# A nanobody against a DUF4404 family protein

The binder covers a mostly helical surface near the C-terminus of its target, a DUF4404 family protein from Gammaproteobacteria, and reaches the tail that ends the chain.

Target sequence: MSEDKLRQELERLKEEAAKLPSDDAAGRARLDEVIKRVESKLAEDQDDDDEGLFDQLQESVSHFEAEHPRATAILNDIMVTLSNMGI

Starting nanobody (VHH): QVQLQESGGGLVAAGGSLRLSCAASGNVDSIIRTGWYRQAPGKERELVASITSDGRTNYADSVKGRFTISRDNAKNTVYLAMASLKPEDTAVYYCAADALEPSSAGTGMGLLIRYWGQGTQVTVSS

Co-folded model of the target and the binder:
Amino acid sequence: MSEDKLRQELERLKEEAAKLPSDDAAGRARLDEVIKRVESKLAEDQDDDDEGLFDQLQESVSHFEAEHPRATAILNDIMVTLSNMGI
Amino acid sequence: QVQLQESGGGLVAAGGSLRLSCAASGNVDSIIRTGWYRQAPGKERELVASITSDGRTNYADSVKGRFTISRDNAKNTVYLAMASLKPEDTAVYYCAADALEPSSAGTGMGLLIRYWGQGTQVTVSS
Repeated sequence: MSEDKLRQELERLKEEAAKLPSDDAAGRARLDEVIKRVESKLAEDQDDDDEGLFDQLQESVSHFEAEHPRATAILNDIMVTLSNMGI
Repeated sequence: QVQLQESGGGLVAAGGSLRLSCAASGNVDSIIRTGWYRQAPGKERELVASITSDGRTNYADSVKGRFTISRDNAKNTVYLAMASLKPEDTAVYYCAADALEPSSAGTGMGLLIRYWGQGTQVTVSS
């Protein structure tokens, strides 16, 4: 259930990453890295999976907050979902 | 903004018990989850236990049956009761609170922020 929700949120984030302006390579790279780290967490293992993941998500929210409200909302939804999963 | 203060750590013999406290102040109504984490020397920080504002609890497998998380809403304090302590429970224990705070961009959305305490040492002697 929570994993299914997280997968749906990740798909939406991928869609938003594709919508970034073509000259915003840094923004796209930031979202791609977050997606990879959350997908790695879902794949299983993991002893150290959460080292700094929450910090990275919070930094990404701060980066996109002013100009990218949909990406911000999805990133925040991911953080809330991870919090509810106990991460 | 939320501030967290841990207390209750110390030295205890194996098989003993301790109770940690995490007192929250500031905008405490914004907290949706409080968790205890620990970091042993040379290891990564790991979740030990958490409790949501609606009372749902979660525990790491390594502490299930030995540790109990609880909350006293009147004191804005979350407790970790630790029993049957083992030397491998030796760590610095940190309290963290996840809070929803208003966006500075004026979107009306609550953004999740994680606040940390400074930690309290637990040492279990064999």

Residues are numbered sequentially along each chain, without an antibody numbering scheme. The covered helical surface runs from the target's Phe54 to Met85 and is followed by Gly86 and Ile87. The nanobody meets it mainly through CDR3, with help from CDR1 and the framework.

All structures and effects described here are computational predictions, judged at the interface rather than measured. Each mutant carries substitutions in the nanobody and is compared with the parent, the best design up to that point.

## 1. Arg114Met

The Arg114Met mutant is predicted to bind far more weakly than the parent. In CDR3, Arg114 lies against the target's Phe54 and hydrogen-bonds to the backbone of its Ile87. Methionine offers a long, greasy chain but cannot make that bond, which may be why no reliable pose emerges.

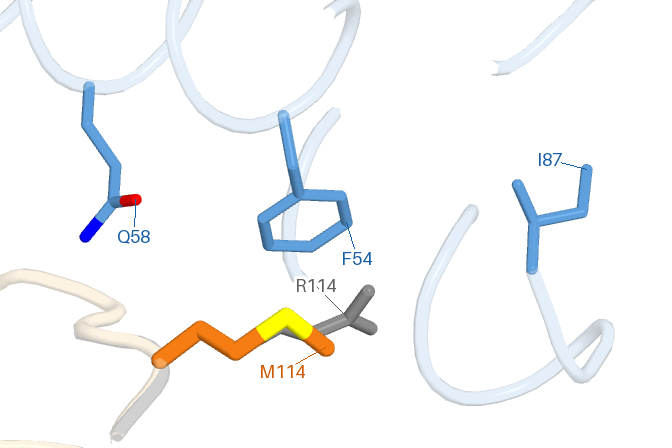
Arg114Met overlaid on the parent's pose near Phe54, Gln58 and Ile87, with the old side chain gray, the new one orange and target residues blue. Throughout, dashed lines are the polar contacts of just the one model drawn; the text follows the consensus of the predictions, so the two can differ.

## 2. Thr52His/Arg114Asn

The modelled interface after Thr52His/Arg114Asn is much less stable. Thr52 in CDR2 only grazes the target's Asn84, whereas Arg114 ties into its Phe54 and Ile87. The mutant has no dependable pose. Losing arginine again is the likelier cause, though the pair cannot be separated here.

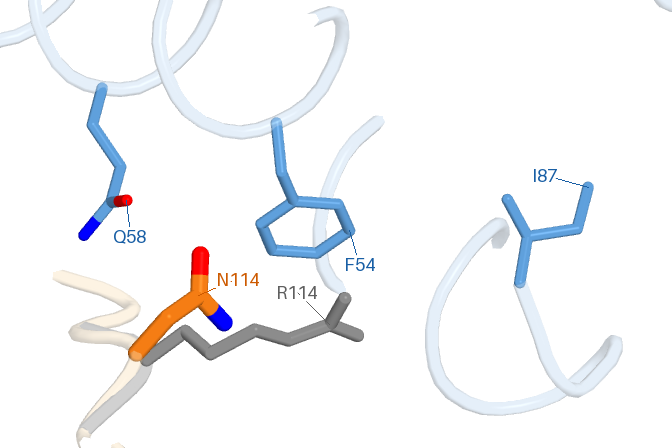
Arg114Asn overlaid on the parent's pose beside the target's Phe54, Gln58 and Ile87.

## 3. Thr52Ser

Under Thr52Ser, predicted binding is essentially unaffected. Serine gives up threonine's faint contact with the target's Asn84, and the binder's Arg33 loses its hydrogen bond to the target's Gly86 backbone. Neither seems to matter much, and the parent stays.

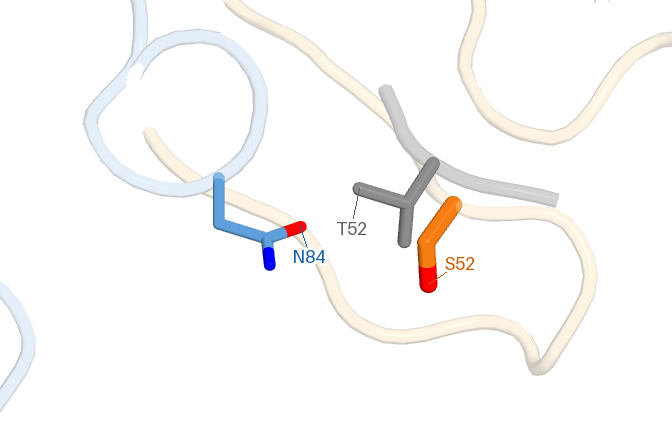
Thr52Ser beside the target's Asn84.

## 4. Leu100Phe

Leu100Phe strengthens predicted binding. Leucine in CDR3 hardly reaches the target's Val80, while phenylalanine packs against it, probably because the larger ring spans the gap to this hydrophobic side chain. The binder's Arg114 also gains a backbone hydrogen bond to the target's Gln58. This mutant becomes the parent.

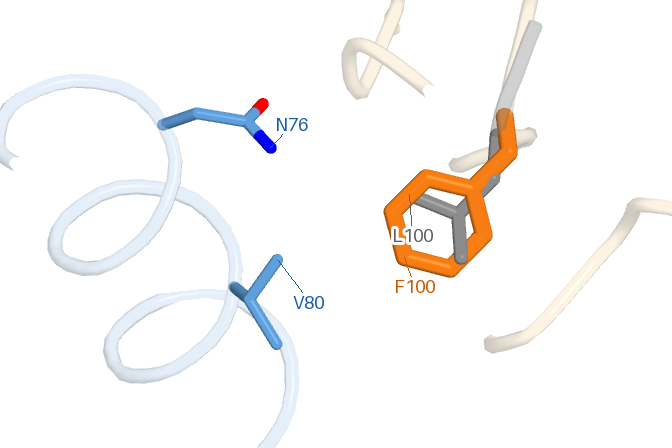
Leu100Phe with the target's Asn76 and Val80.

## 5. Ser50Lys/Ile113Thr

The Ser50Lys/Ile113Thr mutant is expected to bind far more weakly than the parent. Ser50 in CDR2 just brushes the target's Gly86, and Ile113 in CDR3 its Gln58. Such light contacts do not explain why the pose becomes uncertain. Lysine might crowd the target's tail, or threonine might unsettle CDR3.

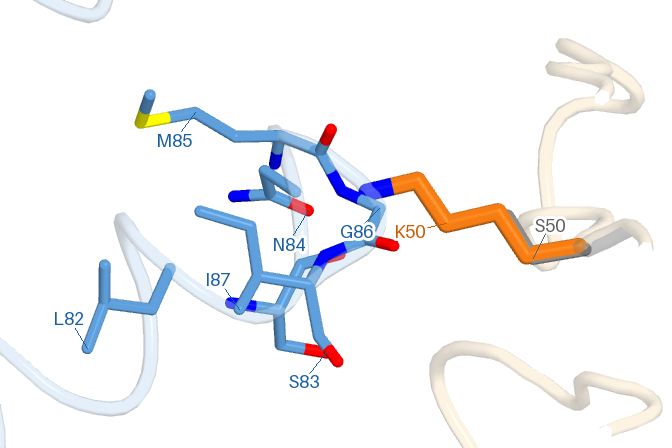
Ser50Lys overlaid on the parent's pose beside target residues Leu82 through Ile87.

## 6. Arg33His/Gly110Pro

The predicted interface after Arg33His/Gly110Pro is more stable. In CDR1, histidine still rests on the target's Ser83 and Gly86, without arginine's hydrogen bonding to the backbone there. In CDR3, proline keeps glycine's backbone hydrogen bond to the target's Asn76 and may stiffen the loop.

Nearby, the binder's Met109 gains packing on the target's Thr72, while Leu111 and Leu112 let go of the target's Glu65 and Phe54, respectively. Neither substitution can take the credit alone, and both carry forward.

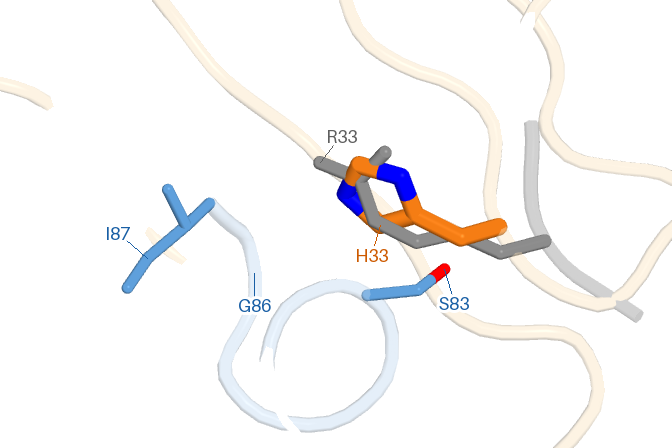
Arg33His with the target's Ser83, Gly86 and Ile87.

## 7. Phe100Leu

Under Phe100Leu, predicted binding is much worse. Restoring leucine reduces the packing on the target's Val80 to a graze. The binder's Leu112 regains the target's Phe54, and framework Glu44 moves away from the target's like-charged Glu51, but neither compensates. The reversal supports the value of the ring.

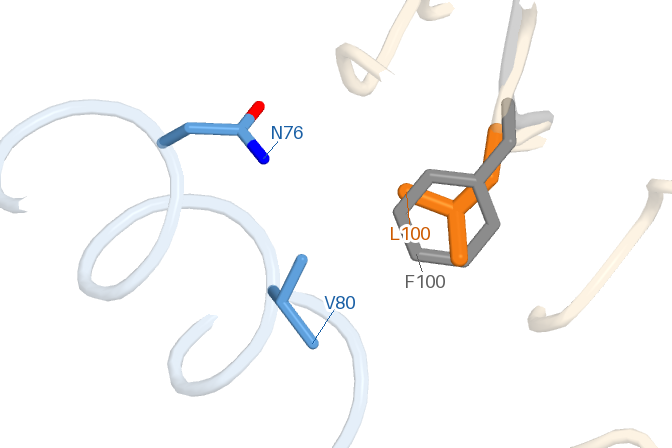
Phe100Leu with the target's Asn76 and Val80.

## 8. Ser104Tyr/Leu111Ile

Ser104Tyr/Leu111Ile greatly weakens predicted binding, and the nanobody adopts a different pose. At CDR3 position 104, both residues only skim the target's Glu65. Leu111 packs on the target's Val61 and Asn76, whereas isoleucine makes a backbone hydrogen bond to Asn76 instead. Its branch near the backbone may fit poorly, although the bulky tyrosine could also drive the shift.

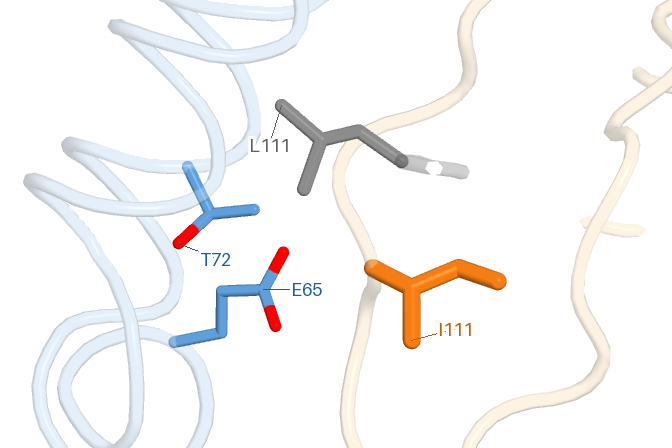
Leu111Ile near the target's Glu65 and Thr72, with the parent overlaid on the mutant's pose.

## 9. Ser103Asn/Leu111Gln

The Ser103Asn/Leu111Gln mutant is predicted to bind far more weakly than the parent. It replaces the CDR3 serine that hydrogen-bonds to the target's Glu65 and puts a polar amide where leucine covers the target's Val61. Either could account for the lack of a trustworthy pose.

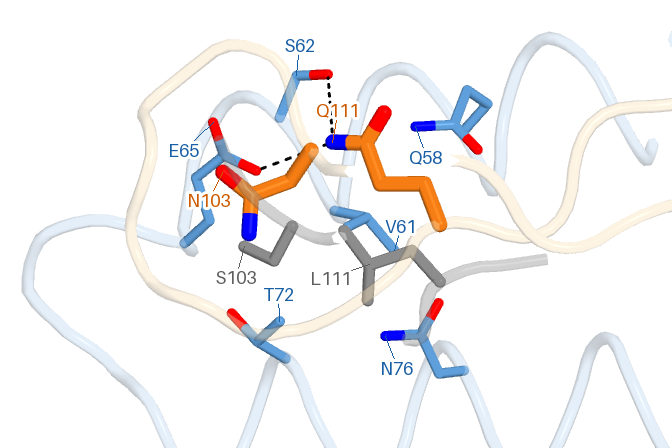
Ser103Asn/Leu111Gln with the target's Gln58, Val61, Ser62, Glu65, Thr72 and Asn76.

## 10. Leu112Phe

The computed interface after Leu112Phe is much less stable. Leucine in CDR3 sits on the target's Met79 and Val80, with its backbone bonded to Asn76. Phenylalanine keeps all this and also reaches the target's Phe54 and Ser83.

Elsewhere the binder's Leu47 and Phe100 gain packing, but His33 leaves the target's Gly86 and Arg56 loses its hydrogen bond to the target's Asn84 backbone. The ring may be too large for this site, touching more while displacing other parts of the binder.

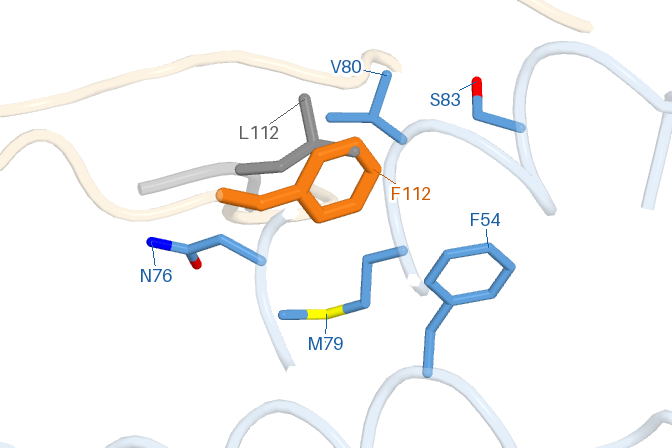
Leu112Phe among the target's Phe54, Asn76, Met79, Val80 and Ser83.

## 11. Pro110Ile

Under Pro110Ile, predicted binding is better. The backbone hydrogen bond to the target's Asn76 persists, and the new side chain adds no contact. Instead, the loop's hold on the target's Glu65 changes: Thr107 now hydrogen-bonds to it and packs against it, and Met109 joins in as Ala105 withdraws. The benefit therefore seems to come through loop shape. This mutant becomes the parent.

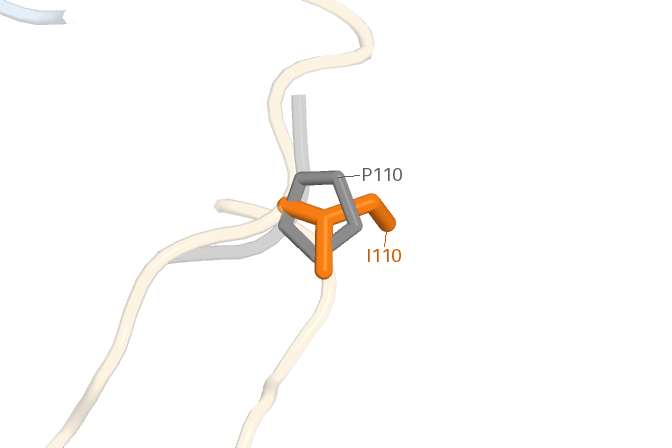
Pro110Ile, with no target residue close enough to draw.

## 12. Ser103His

Ser103His weakens predicted binding. Serine hydrogen-bonds to the target's Glu65, while histidine makes no lasting contact, and the binder's Met109 also slips off Glu65. A small hydroxyl probably meets this carboxylate more easily than a bulky ring does.

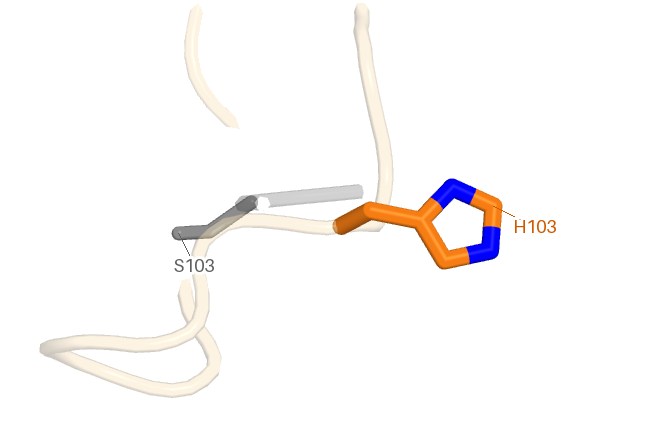
Ser103His with the parent overlaid on the mutant's pose and no target residue close enough to draw.

## 13. Ala105Pro

The Ala105Pro mutant is expected to bind more weakly than the parent. Alanine makes only glancing contact with the target's Glu65, and proline has no steady contact. More telling, the binder's Thr107 loses its hydrogen bond to Glu65 and Met109 its packing there. Proline's restricted backbone may bend this part of CDR3 away.

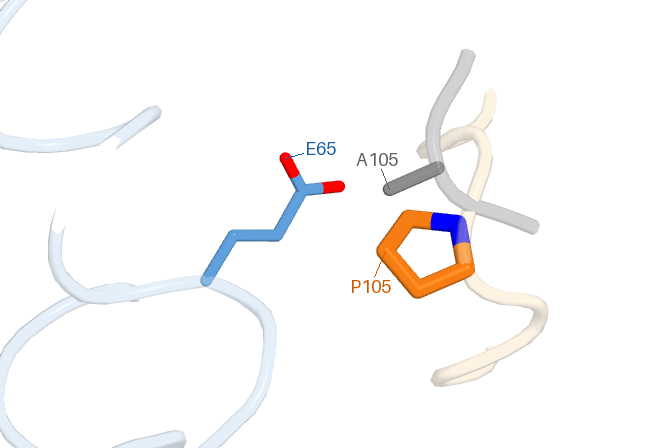
Ala105Pro near the target's Glu65.

## 14. Ile113Ser/Arg114Asn

The modelled interface after Ile113Ser/Arg114Asn is far less stable, with no convincing pose. Ile113 scarcely meets the target's Gln58, but Arg114 engages its Phe54, Gln58 and Ile87. Suspicion again falls on the missing arginine, and the serine's own effect remains unknown.

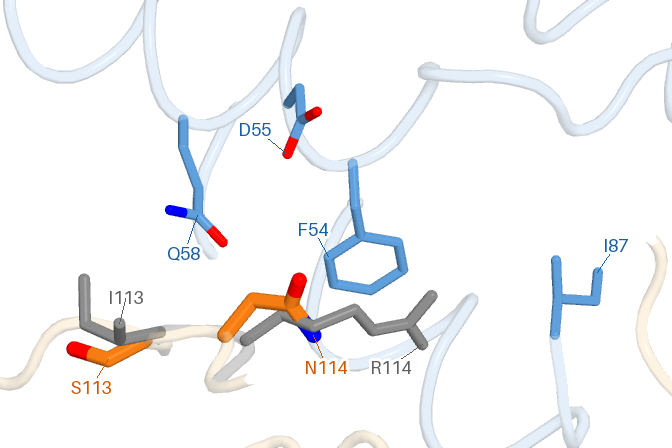
Ile113Ser/Arg114Asn overlaid on the parent's pose near the target's Phe54, Asp55, Gln58 and Ile87.

## 15. Phe100Leu/Leu112Asp

Under Phe100Leu/Leu112Asp, predicted binding is much worse, and the nanobody cannot be placed reliably. Phe100 covers the target's Val80, and in this parent Leu112 packs on the target's Phe54, Met79 and Val80. Removing the ring has already proved costly alone, and a carboxylate on this hydrophobic patch probably adds to the penalty.

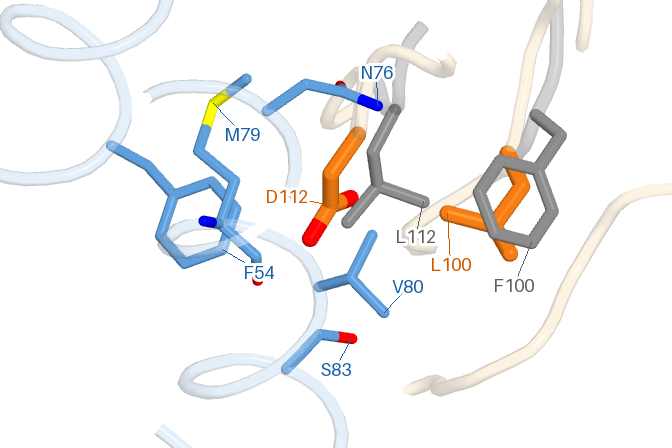
Phe100Leu/Leu112Asp overlaid on the parent's pose with the target's Phe54, Asn76, Met79, Val80 and Ser83.

## 16. Arg114Asn

Arg114Asn sharply weakens predicted binding. Even without a second substitution it leaves no credible pose, so it could explain both earlier double mutants that contain it. Asparagine can donate hydrogen bonds, but it is uncharged and probably too short to lie along the target's Phe54 and reach its Ile87.

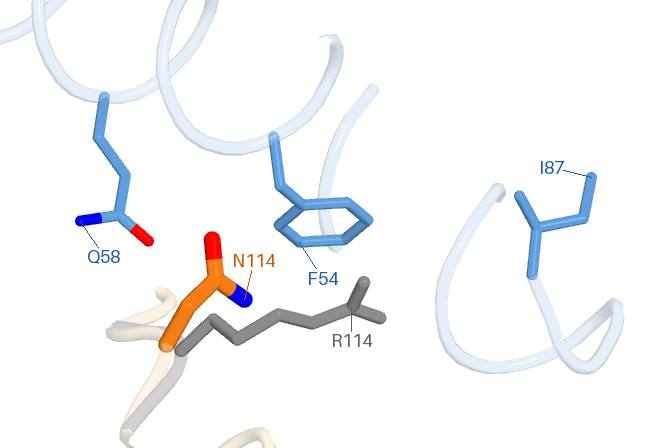
Arg114Asn overlaid on the parent's pose beside the target's Phe54, Gln58 and Ile87.

## 17. Arg56Ser

The Arg56Ser mutant is predicted to bind on par with the parent. CDR2 loses arginine's hydrogen bond to the target's Asn84 backbone, and serine makes no stable contact. The binder's Thr52 now packs on Asn84, perhaps compensating, while its Glu44 approaches the target's like-charged Asp49. The parent stays.

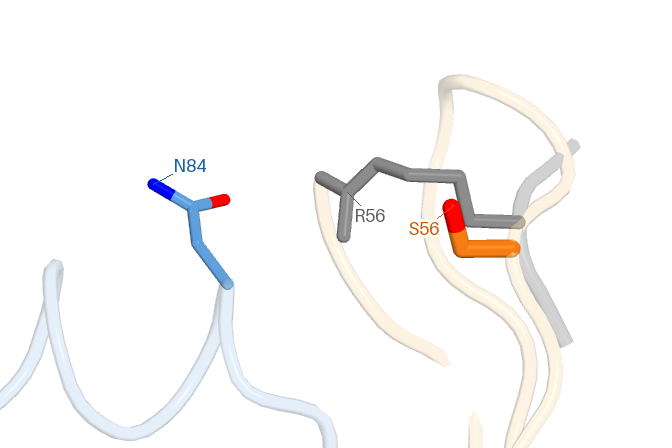
Arg56Ser near the target's Asn84.

## 18. Ile32Glu/His33Arg

The predicted interface after Ile32Glu/His33Arg is less stable. Ile32 in CDR1 lightly touches the target's Val80, Ser83 and Asn84, and glutamate loses that contact. Arginine trades histidine's packing on the target's Ser83 and Gly86 for a hydrogen bond to the Ser83 backbone.

The binder's Tyr37 also loses its bond to the target's Ile87 backbone, and Asp98 stops packing on Ser83. The hold on the tail appears looser, though either substitution could be responsible.

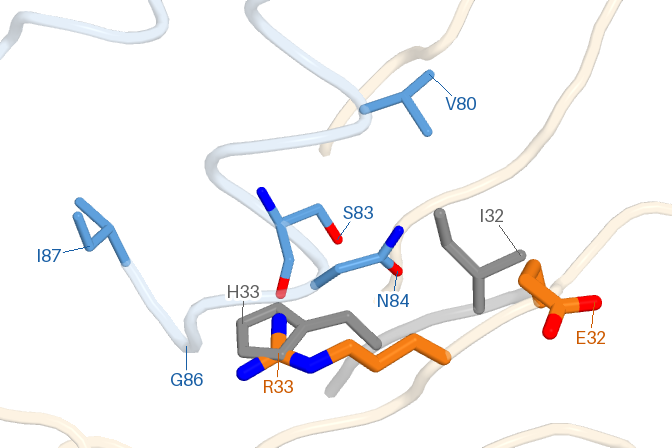
Ile32Glu/His33Arg with the target's Val80, Ser83, Asn84, Gly86 and Ile87.

## 19. Arg114Tyr

Under Arg114Tyr, predicted binding is far worse, and no pose is well defined. Tyrosine could in principle pack on the target's Phe54 and donate a hydrogen bond, yet it fares like methionine and asparagine. All three lack a positive charge, which may matter because the target's Ile87 carries the terminal carboxylate of the chain as modelled.

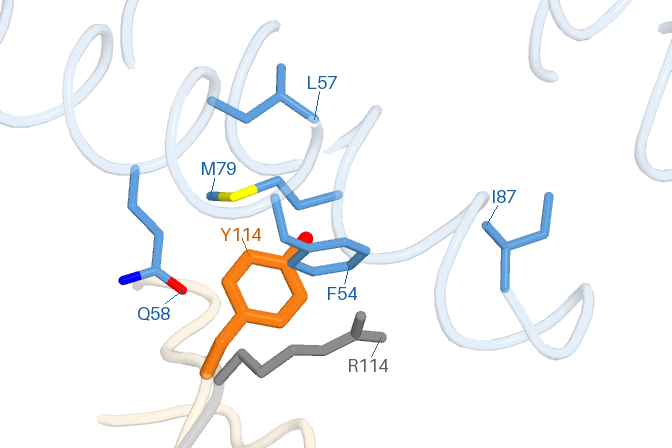
Arg114Tyr overlaid on the parent's pose with the target's Phe54, Leu57, Gln58, Met79 and Ile87.

## The final design

The best design is mutant 11, which differs from the start by Arg33His/Leu100Phe/Gly110Ile. Its predicted binding is far better than the starting nanobody's, and its interface is modelled with confidence.

Final sequence: QVQLQESGGGLVAAGGSLRLSCAASGNVDSIIHTGWYRQAPGKERELVASITSDGRTNYADSVKGRFTISRDNAKNTVYLAMASLKPEDTAVYYCAADAFEPSSAGTGMILLIRYWGQGTQVTVSS

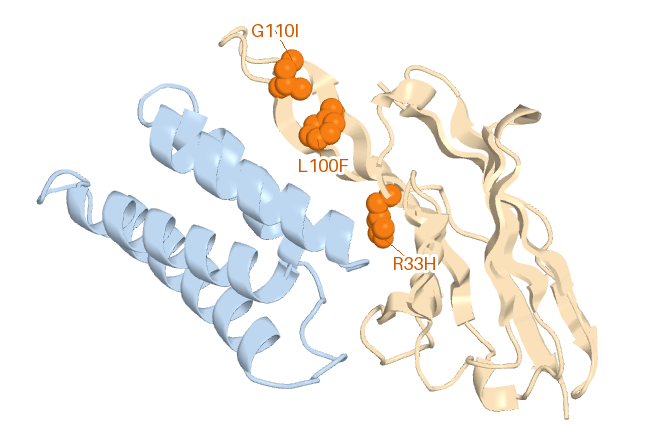
The final complex, with the target pale blue, the binder pale orange and side chains that differ from the start as orange spheres.

## What this target wants from a binder

The predictions favor fitted hydrophobic packing from CDR3: phenylalanine at 100 over the target's Val80, leucine at 112 on its Phe54, Met79 and Val80, and, less certainly, leucine at 111 on its Val61. They strongly favor arginine at 114, which links the target's Phe54 to its C-terminal Ile87.

Around this core, the target's Asn76 pairs with the binder's backbone at 110 and 112, and isoleucine outperforms proline at 110. The target's Glu65 suits the small hydroxyls of the binder's Ser103 and Thr107, with Met109 alongside. The binder's His33, Tyr37 and Asp98 hold the target's last residues, although histidine is never tested alone. Binder positions 52 and 56 each tolerate serine.

The predictions argue against replacing Arg114, shrinking Phe100, enlarging Leu112, or placing histidine at 103 or proline at 105. Polar residues at 111 and 112 also look unfavorable, though they appear only in double mutants.